Researcher: A phenylalanine on a beta strand marks this site on the target, pyrimidine/purine nucleoside phosphorylase from Photobacterium profundum.

The target sequence is: MLNVNEYFEGQVKSIGFEAQGDRTSVGVMAAGEYTFGTAAPERMTVVKGSMDVKRPGHVEWETFNAGDDFEVPGDSSFEVKITSSTAYLCDYL

The starting minibinder, 67 residues long, is: MTEKEFLKRFDKLADEAEDIPENDPDDDEKTDSILQQAYDLVEEFAKDHGLQKGAKYLAEFMLILAQ

The predicted pose of the binder on its target:
Amino acid sequence: MLNVNEYFEGQVKSIGFEAQGDRTSVGVMAAGEYTFGTAAPERMTVVKGSMDVKRPGHVEWETFNAGDDFEVPGDSSFEVKITSSTAYLCDYL
Amino acid sequence: MTEKEFLKRFDKLADEAEDIPENDPDDDEKTDSILQQAYDLVEEFAKDHGLQKGAKYLAEFMLILAQ
Repeated sequence: MLNVNEYFEGQVKSIGFEAQGDRTSVGVMAAGEYTFGTAAPERMTVVKGSMDVKRPGHVEWETFNAGDDFEVPGDSSFEVKITSSTAYLCDYL
Repeated sequence: MTEKEFLKRFDKLADEAEDIPENDPDDDEKTDSILQQAYDLVEEFAKDHGLQKGAKYLAEFMLILAQ
């Protein structure tokens, strides 16, 4: 029943998690640099670790630590730099 | 289920996950099984305590398995 999605040659793994009609992905990113596309708007939350993120329309890279969240518009993309393995969740808006 | 009951079971699964030997062909089956158990436990927890809280625990569990 559980399906683990793998991206970037296994460096990013995620699973879908739904309860009470809400939809979320949870996952982990190994150290590295990644570009993600969005269809729906998303709220990303760092659960453990940290992310350096570059979003369209932002001039600078931004650092988000455990407990921080950020939003990315739908039909867009963002870049992520990970220094050490980081756990996250993503709410689809 | 109460959060105390959840954490007791969750911590047991996390301990089991940390004990999975590396480079053993049976490790993939054990990893898949323990992740499924964690997912099911977190799903039950989220029904009483909310999706966000459950998702955070599951993300932490995946990090344990990724180490």

How do they meet?

Modeller: The binder's second and third helices lie across the target's strands, around that residue, Phe17. Every structure and binding outcome here is computed rather than measured.

Researcher: Is the binder variant with Leu51 to Phe predicted to bind more strongly?

Modeller: No, it appears comparable. At the start of helix 3, the ring keeps target Phe17 and Thr24 but loses Glu18, Ala19 and Asp22. Gains elsewhere may compensate. The starting design remains the parent sequence.

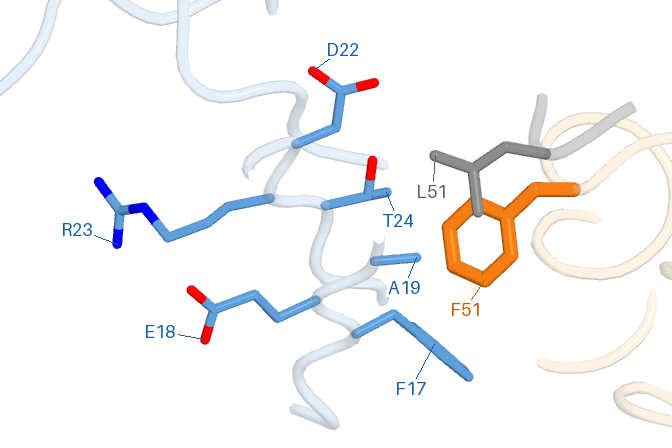
Leu51 to Phe, with the old side chain gray, the new one orange, and target residues including Phe17 and Thr24 blue. Dashes in these pictures mark polar contacts in a single prediction; the text follows the consensus of the predictions, so the two can differ.

Researcher: True or false: with Tyr39 to Trp and Ala55 to Arg, predicted binding falls.

Modeller: True, and steeply. Both original residues touch target Phe17, and the variant cannot be placed reliably. Crowding is plausible, but either substitution could be responsible.

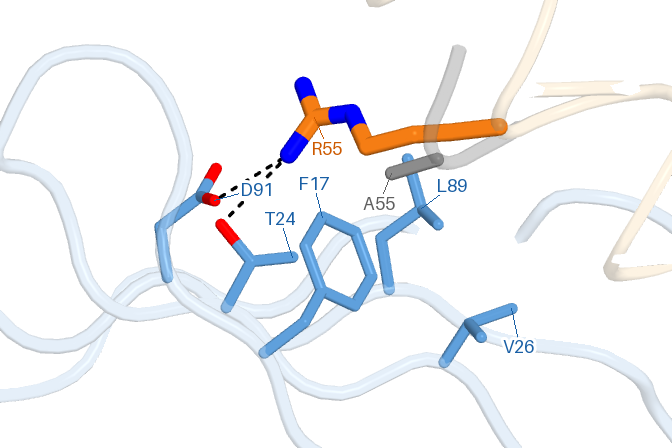
Ala55 to Arg, beside target Phe17, Thr24 and Leu89.

Researcher: Would Tyr39 to Met, Lys56 to Trp, Leu58 to Ile and Glu60 to Tyr hurt binding?

Modeller: Yes, they are predicted to hurt badly. Binder Tyr39 and Leu58 originally meet target Phe17, while binder Lys56 and Glu60 meet target Val47. No dependable arrangement emerges to show which change matters.

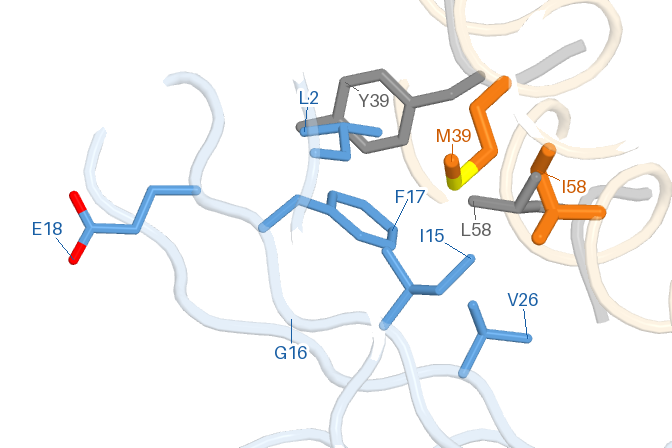
Tyr39 to Met and Leu58 to Ile, near target Leu2, Ile15 and Phe17.

Researcher: Would Gln36 to Trp with Lys56 to Val bind any differently from the parent sequence?

Modeller: Yes, far more weakly in the prediction. The substitutions remove a side chain that hydrogen-bonds to target Leu2's backbone and shorten one reaching target Val47 and Leu89. Either might matter, but the new geometry is uncertain.

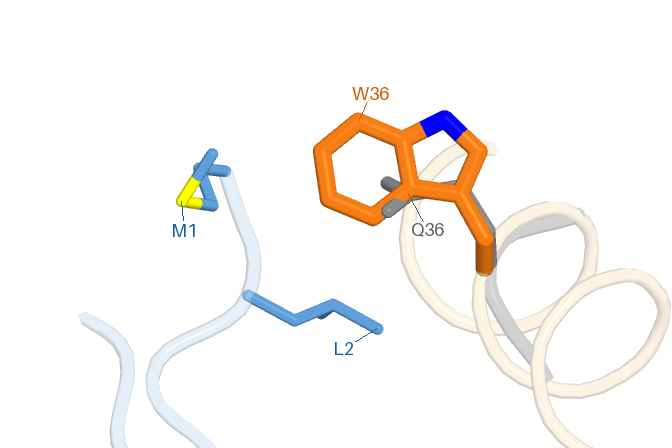
Gln36 to Trp, beside target Met1 and Leu2.

Researcher: Is Met62 to Leu with Leu63 to Asn worth pursuing?

Modeller: No, modelled binding is much worse, with no trustworthy placement. Binder Met62 lies over target Ile15 and Val26, and binder Leu63 against target Val28 and Ala87. Branching at the first position or polarity at the second may suit this greasy patch poorly.

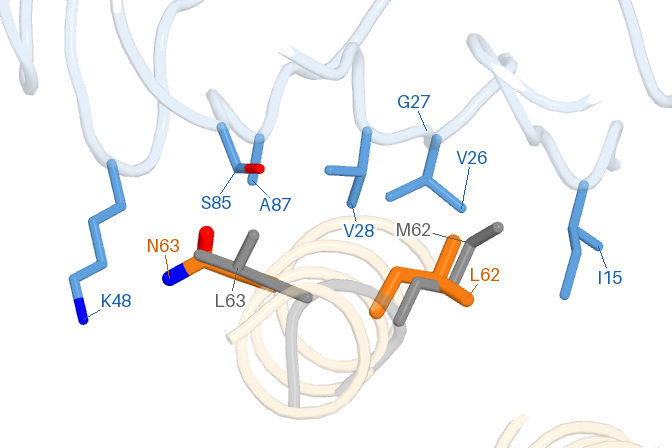
Met62 to Leu and Leu63 to Asn, against target Ile15, Val26, Val28 and Ala87.

Researcher: Is a variant combining Pro21 to Arg, Gln36 to Glu, Glu43 to Gln and Leu51 to Phe predicted to bind more strongly?

Modeller: Yes, it appears stronger and becomes the parent sequence. Binder Arg21 makes no lasting contact, and Glu36 only grazes target Met1 and Leu2. Binder Gln43 and Phe51 both keep target Phe17. These contacts leave the gain unexplained, and no single substitution earns the credit.

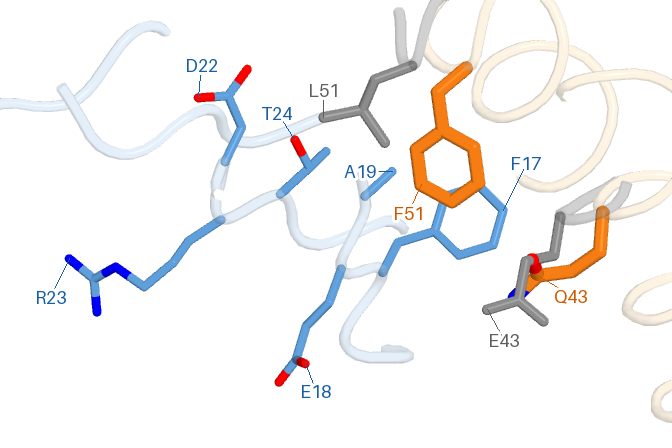
Leu51 to Phe and Glu43 to Gln, near target Phe17, Glu18 and Ala19.

Researcher: True or false: with Ala55 to Phe, the binder no longer matches the parent sequence.

Modeller: True, it is expected to bind less well. The ring adds target Thr24 and Val26 to alanine's contacts with Phe17 and Leu89, but binder Val42 and Gln43 lose target Phe17. The bulk may wedge helix 2 away.

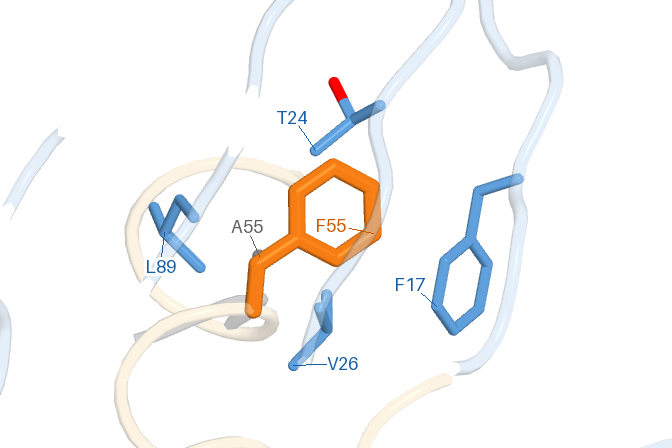
Ala55 to Phe, among target Phe17, Thr24, Val26 and Leu89.

Researcher: Would Phe51 to Met hurt how the binder sticks?

Modeller: No, the prediction suggests no real effect. Methionine covers target Phe17, Glu18 and Ala19 as the ring does, and adds Asp22. A flexible nonpolar chain apparently serves equally well.

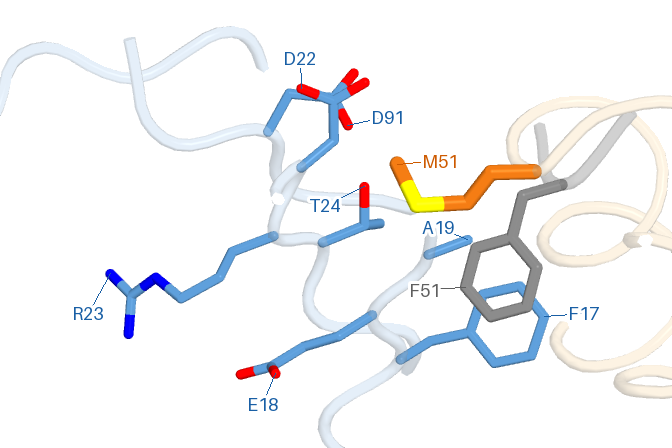
Phe51 to Met, beside target Phe17, Ala19 and Asp22.

Researcher: Would Phe51 to His leave binding any different?

Modeller: Yes, it is predicted to be far stronger, and this becomes the parent sequence. Histidine retains the ring's contacts, reaches target Asp22, and hydrogen-bonds to target Thr24 and the Ala19 backbone. Its nitrogens probably suit this polar rim.

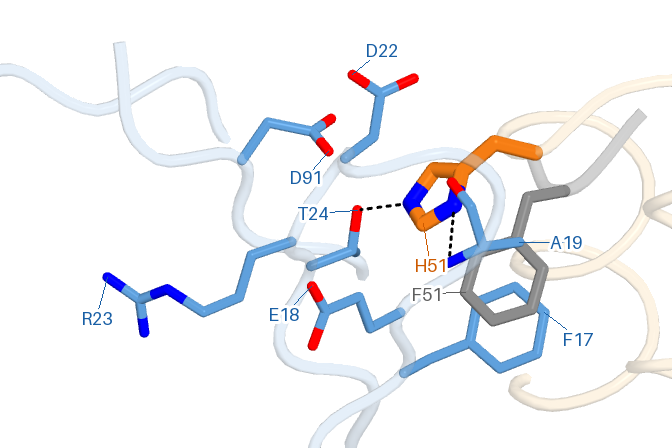
Phe51 to His, beside target Phe17, Ala19 and Thr24.

Researcher: Is Val42 to Ala with His51 to Phe worth pursuing?

Modeller: Yes, computed binding improves, and both are carried forward. Binder Ala42 still touches target Phe17, while binder Phe51 gives up histidine's hydrogen bonds and adds target Arg23. Only Ala42 separates this variant from the earlier Phe51 parent sequence, so it accounts for the gain over that design. A smaller side chain may let helix 2 settle better, consistent with binder Tyr39 shifting its backbone partner from target Gly16 to Glu18.

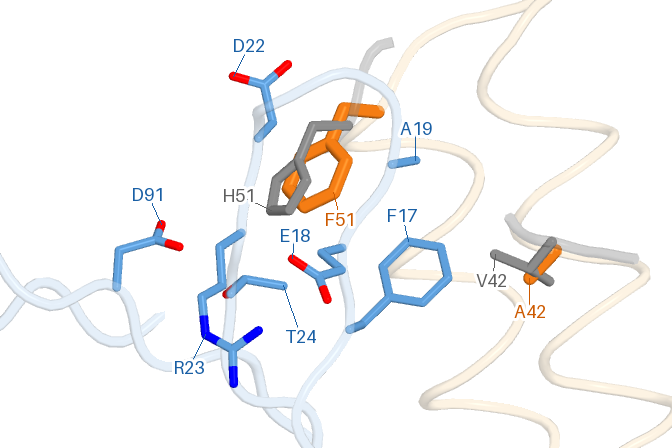
His51 to Phe and Val42 to Ala, near target Phe17, Arg23 and Thr24.

Researcher: Is the Gln43 to Tyr variant predicted to bind more strongly?

Modeller: No, it appears weaker. Tyrosine keeps target Phe17 but loses Ala19 and the hydrogen bond to Glu18's backbone. Binder Tyr39 and Phe51 also lose contacts with target Glu18, suggesting that the large ring disturbs its neighbours.

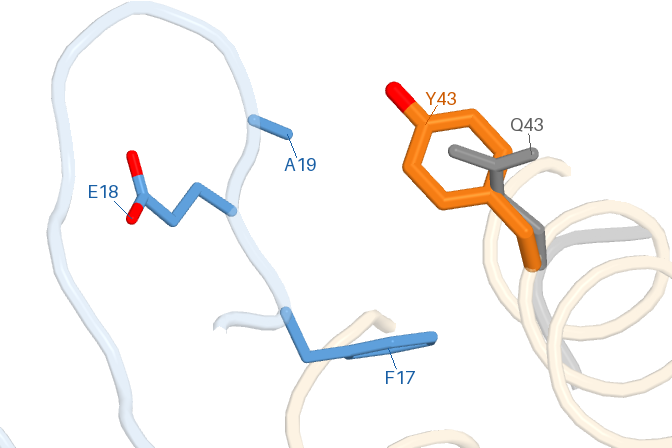
Gln43 to Tyr, beside target Phe17, Glu18 and Ala19.

Researcher: True or false: Gln43 to Val weakens binding.

Modeller: False, it is predicted to bind just as well. Valine also keeps only target Phe17, but its neighbours hold their contacts. Glutamine's hydrogen bond therefore looks dispensable, though the parent sequence stays unchanged.

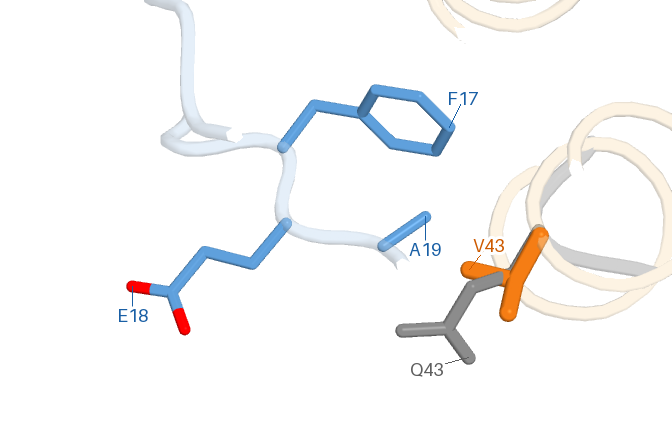
Gln43 to Val, beside target Phe17, Glu18 and Ala19.

Researcher: Would Glu36 to Val together with Gln43 to Val hurt?

Modeller: No, little effect is expected. Binder Val36 loses the hydrogen bonds to the backbone of target Met1 and Leu2 but still rests on Leu2, and binder Val43 stays on target Phe17. Nonpolar contact may suffice at both positions.

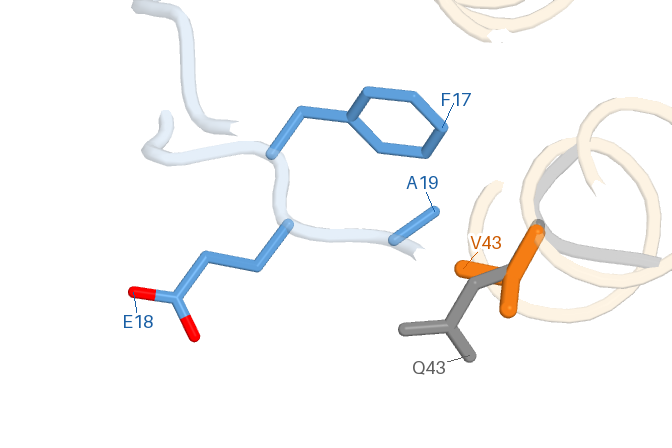
Gln43 to Val in the paired variant, with target Phe17, Glu18 and Ala19.

Researcher: Would Phe51 to His, Glu60 to Met, Met62 to Tyr and Gln67 to Leu change binding?

Modeller: Yes, it is modelled as much weaker, and the binder's position is unresolved. Binder Glu60 and Gln67 only brush the target beforehand, whereas Met62 sits against target Ser14, Ile15 and Val26. With His51 favorable earlier, Tyr62 is a reasonable suspect, but it is not isolated.

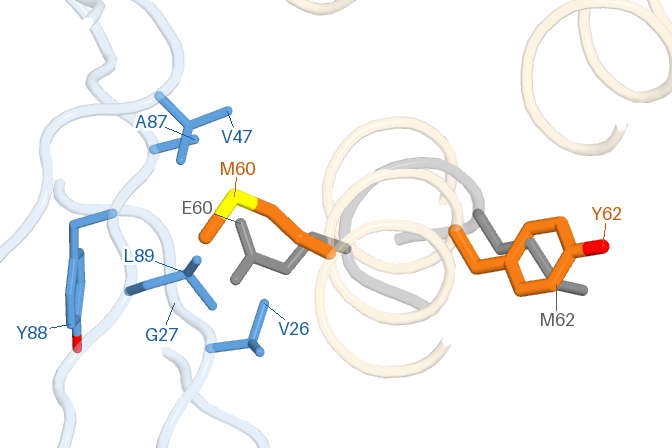
Glu60 to Met and Met62 to Tyr near target Val26, Val47 and Ala87, with the old binder laid onto the new pose.

Researcher: Is Phe51 to Lys worth pursuing?

Modeller: Not for binding, which is predicted to be unchanged. Lysine stays against target Phe17, hydrogen-bonds to Thr24 and forms a salt bridge with Asp91, but loses Glu18 and Arg23. The cost of stripping water from its charge may offset those new bonds.

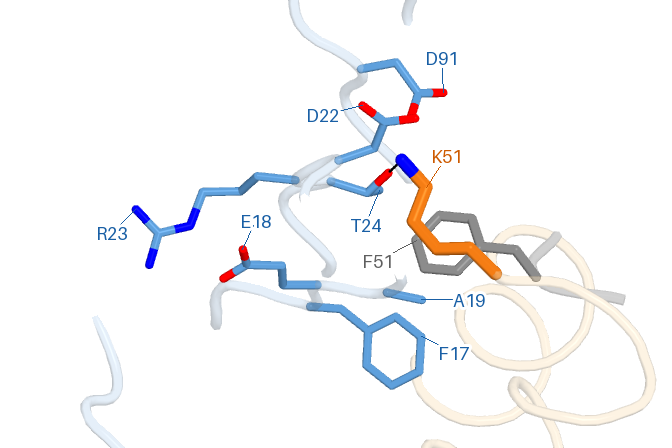
Phe51 to Lys, with target Phe17, Thr24 and Asp91.

Researcher: Is Gln43 to Ile predicted to strengthen binding?

Modeller: No, it appears comparable. Like valine, isoleucine keeps target Phe17 while giving up Ala19 and the Glu18 hydrogen bond, again suggesting that a moderately sized side chain is enough.

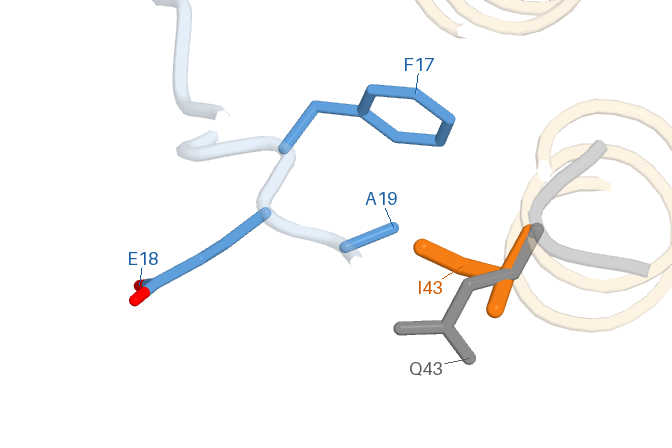
Gln43 to Ile, beside target Phe17, Glu18 and Ala19.

Researcher: True or false: with Ala42 to Tyr, the binder falls short of the parent sequence.

Modeller: True, predicted binding drops sharply, and no convincing complex emerges. Alanine's methyl group sits directly against target Phe17, where a tyrosine ring probably has no room.

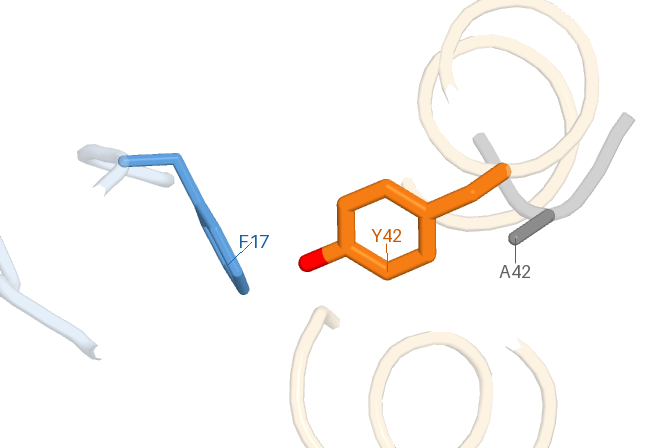
Ala42 to Tyr, facing target Phe17.

Researcher: Would Tyr39 to Leu with Phe51 to Leu hurt?

Modeller: Yes, it is predicted to hurt slightly. Binder Leu51 keeps all the ring's partners. Binder Leu39 keeps target Phe17, trades Leu2 for Ile15 and loses the Glu18 hydrogen bond. That points tentatively to position 39.

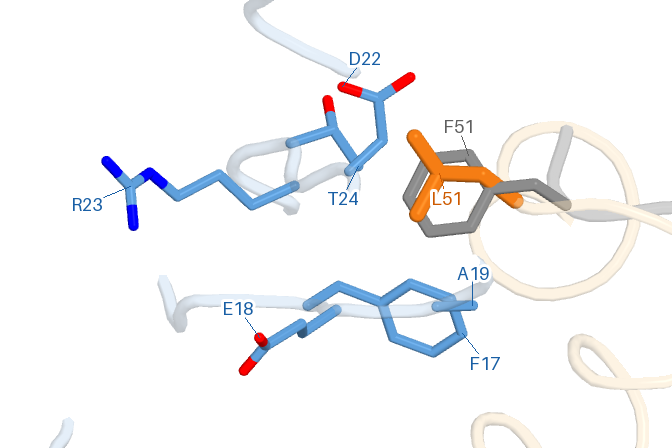
Phe51 to Leu, beside target Phe17, Asp22 and Thr24.

Researcher: Which design comes out best overall?

Modeller: The one carrying Pro21 to Arg, Gln36 to Glu, Val42 to Ala, Glu43 to Gln and Leu51 to Phe. Its interface is confidently modelled, and it is predicted to bind far better than the start.

Its sequence is: MTEKEFLKRFDKLADEAEDIRENDPDDDEKTDSILEQAYDLAQEFAKDHGFQKGAKYLAEFMLILAQ

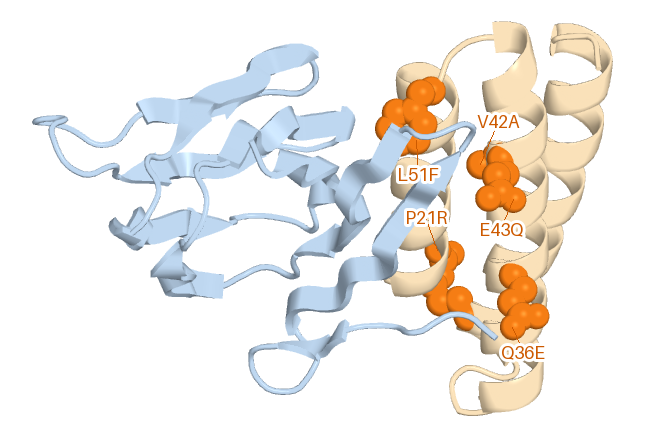
The whole final complex, with the target pale blue, the binder pale orange, and side chains that differ from the start as orange spheres.

Researcher: What does this target want from a binder?

Modeller: The predictions favor a close fit around target Phe17, supplied by binder positions 39, 42, 43, 51, 55 and 58. They prefer alanine at 42 and 55, where aromatic rings fare poorly. Position 43 accepts glutamine, valine or isoleucine better than tyrosine, while at 39 tyrosine is the safest choice.

Binder position 51, at the polar rim, accepts varied side chains that reach target Phe17. Histidine excels there with binder Val42, but its effect with Ala42 is never isolated. Binder position 36 can meet target Leu2 with glutamate or valine.

Along helix 3, the predictions favor keeping nonpolar Leu58, Ala59, Met62 and Leu63, plus the long chain of Lys56, over target Ile15, Val26, Val28 and Val47, though that evidence comes from contacts and combined substitutions. Above all, they argue against bulk that crowds target Phe17, even when it adds contacts.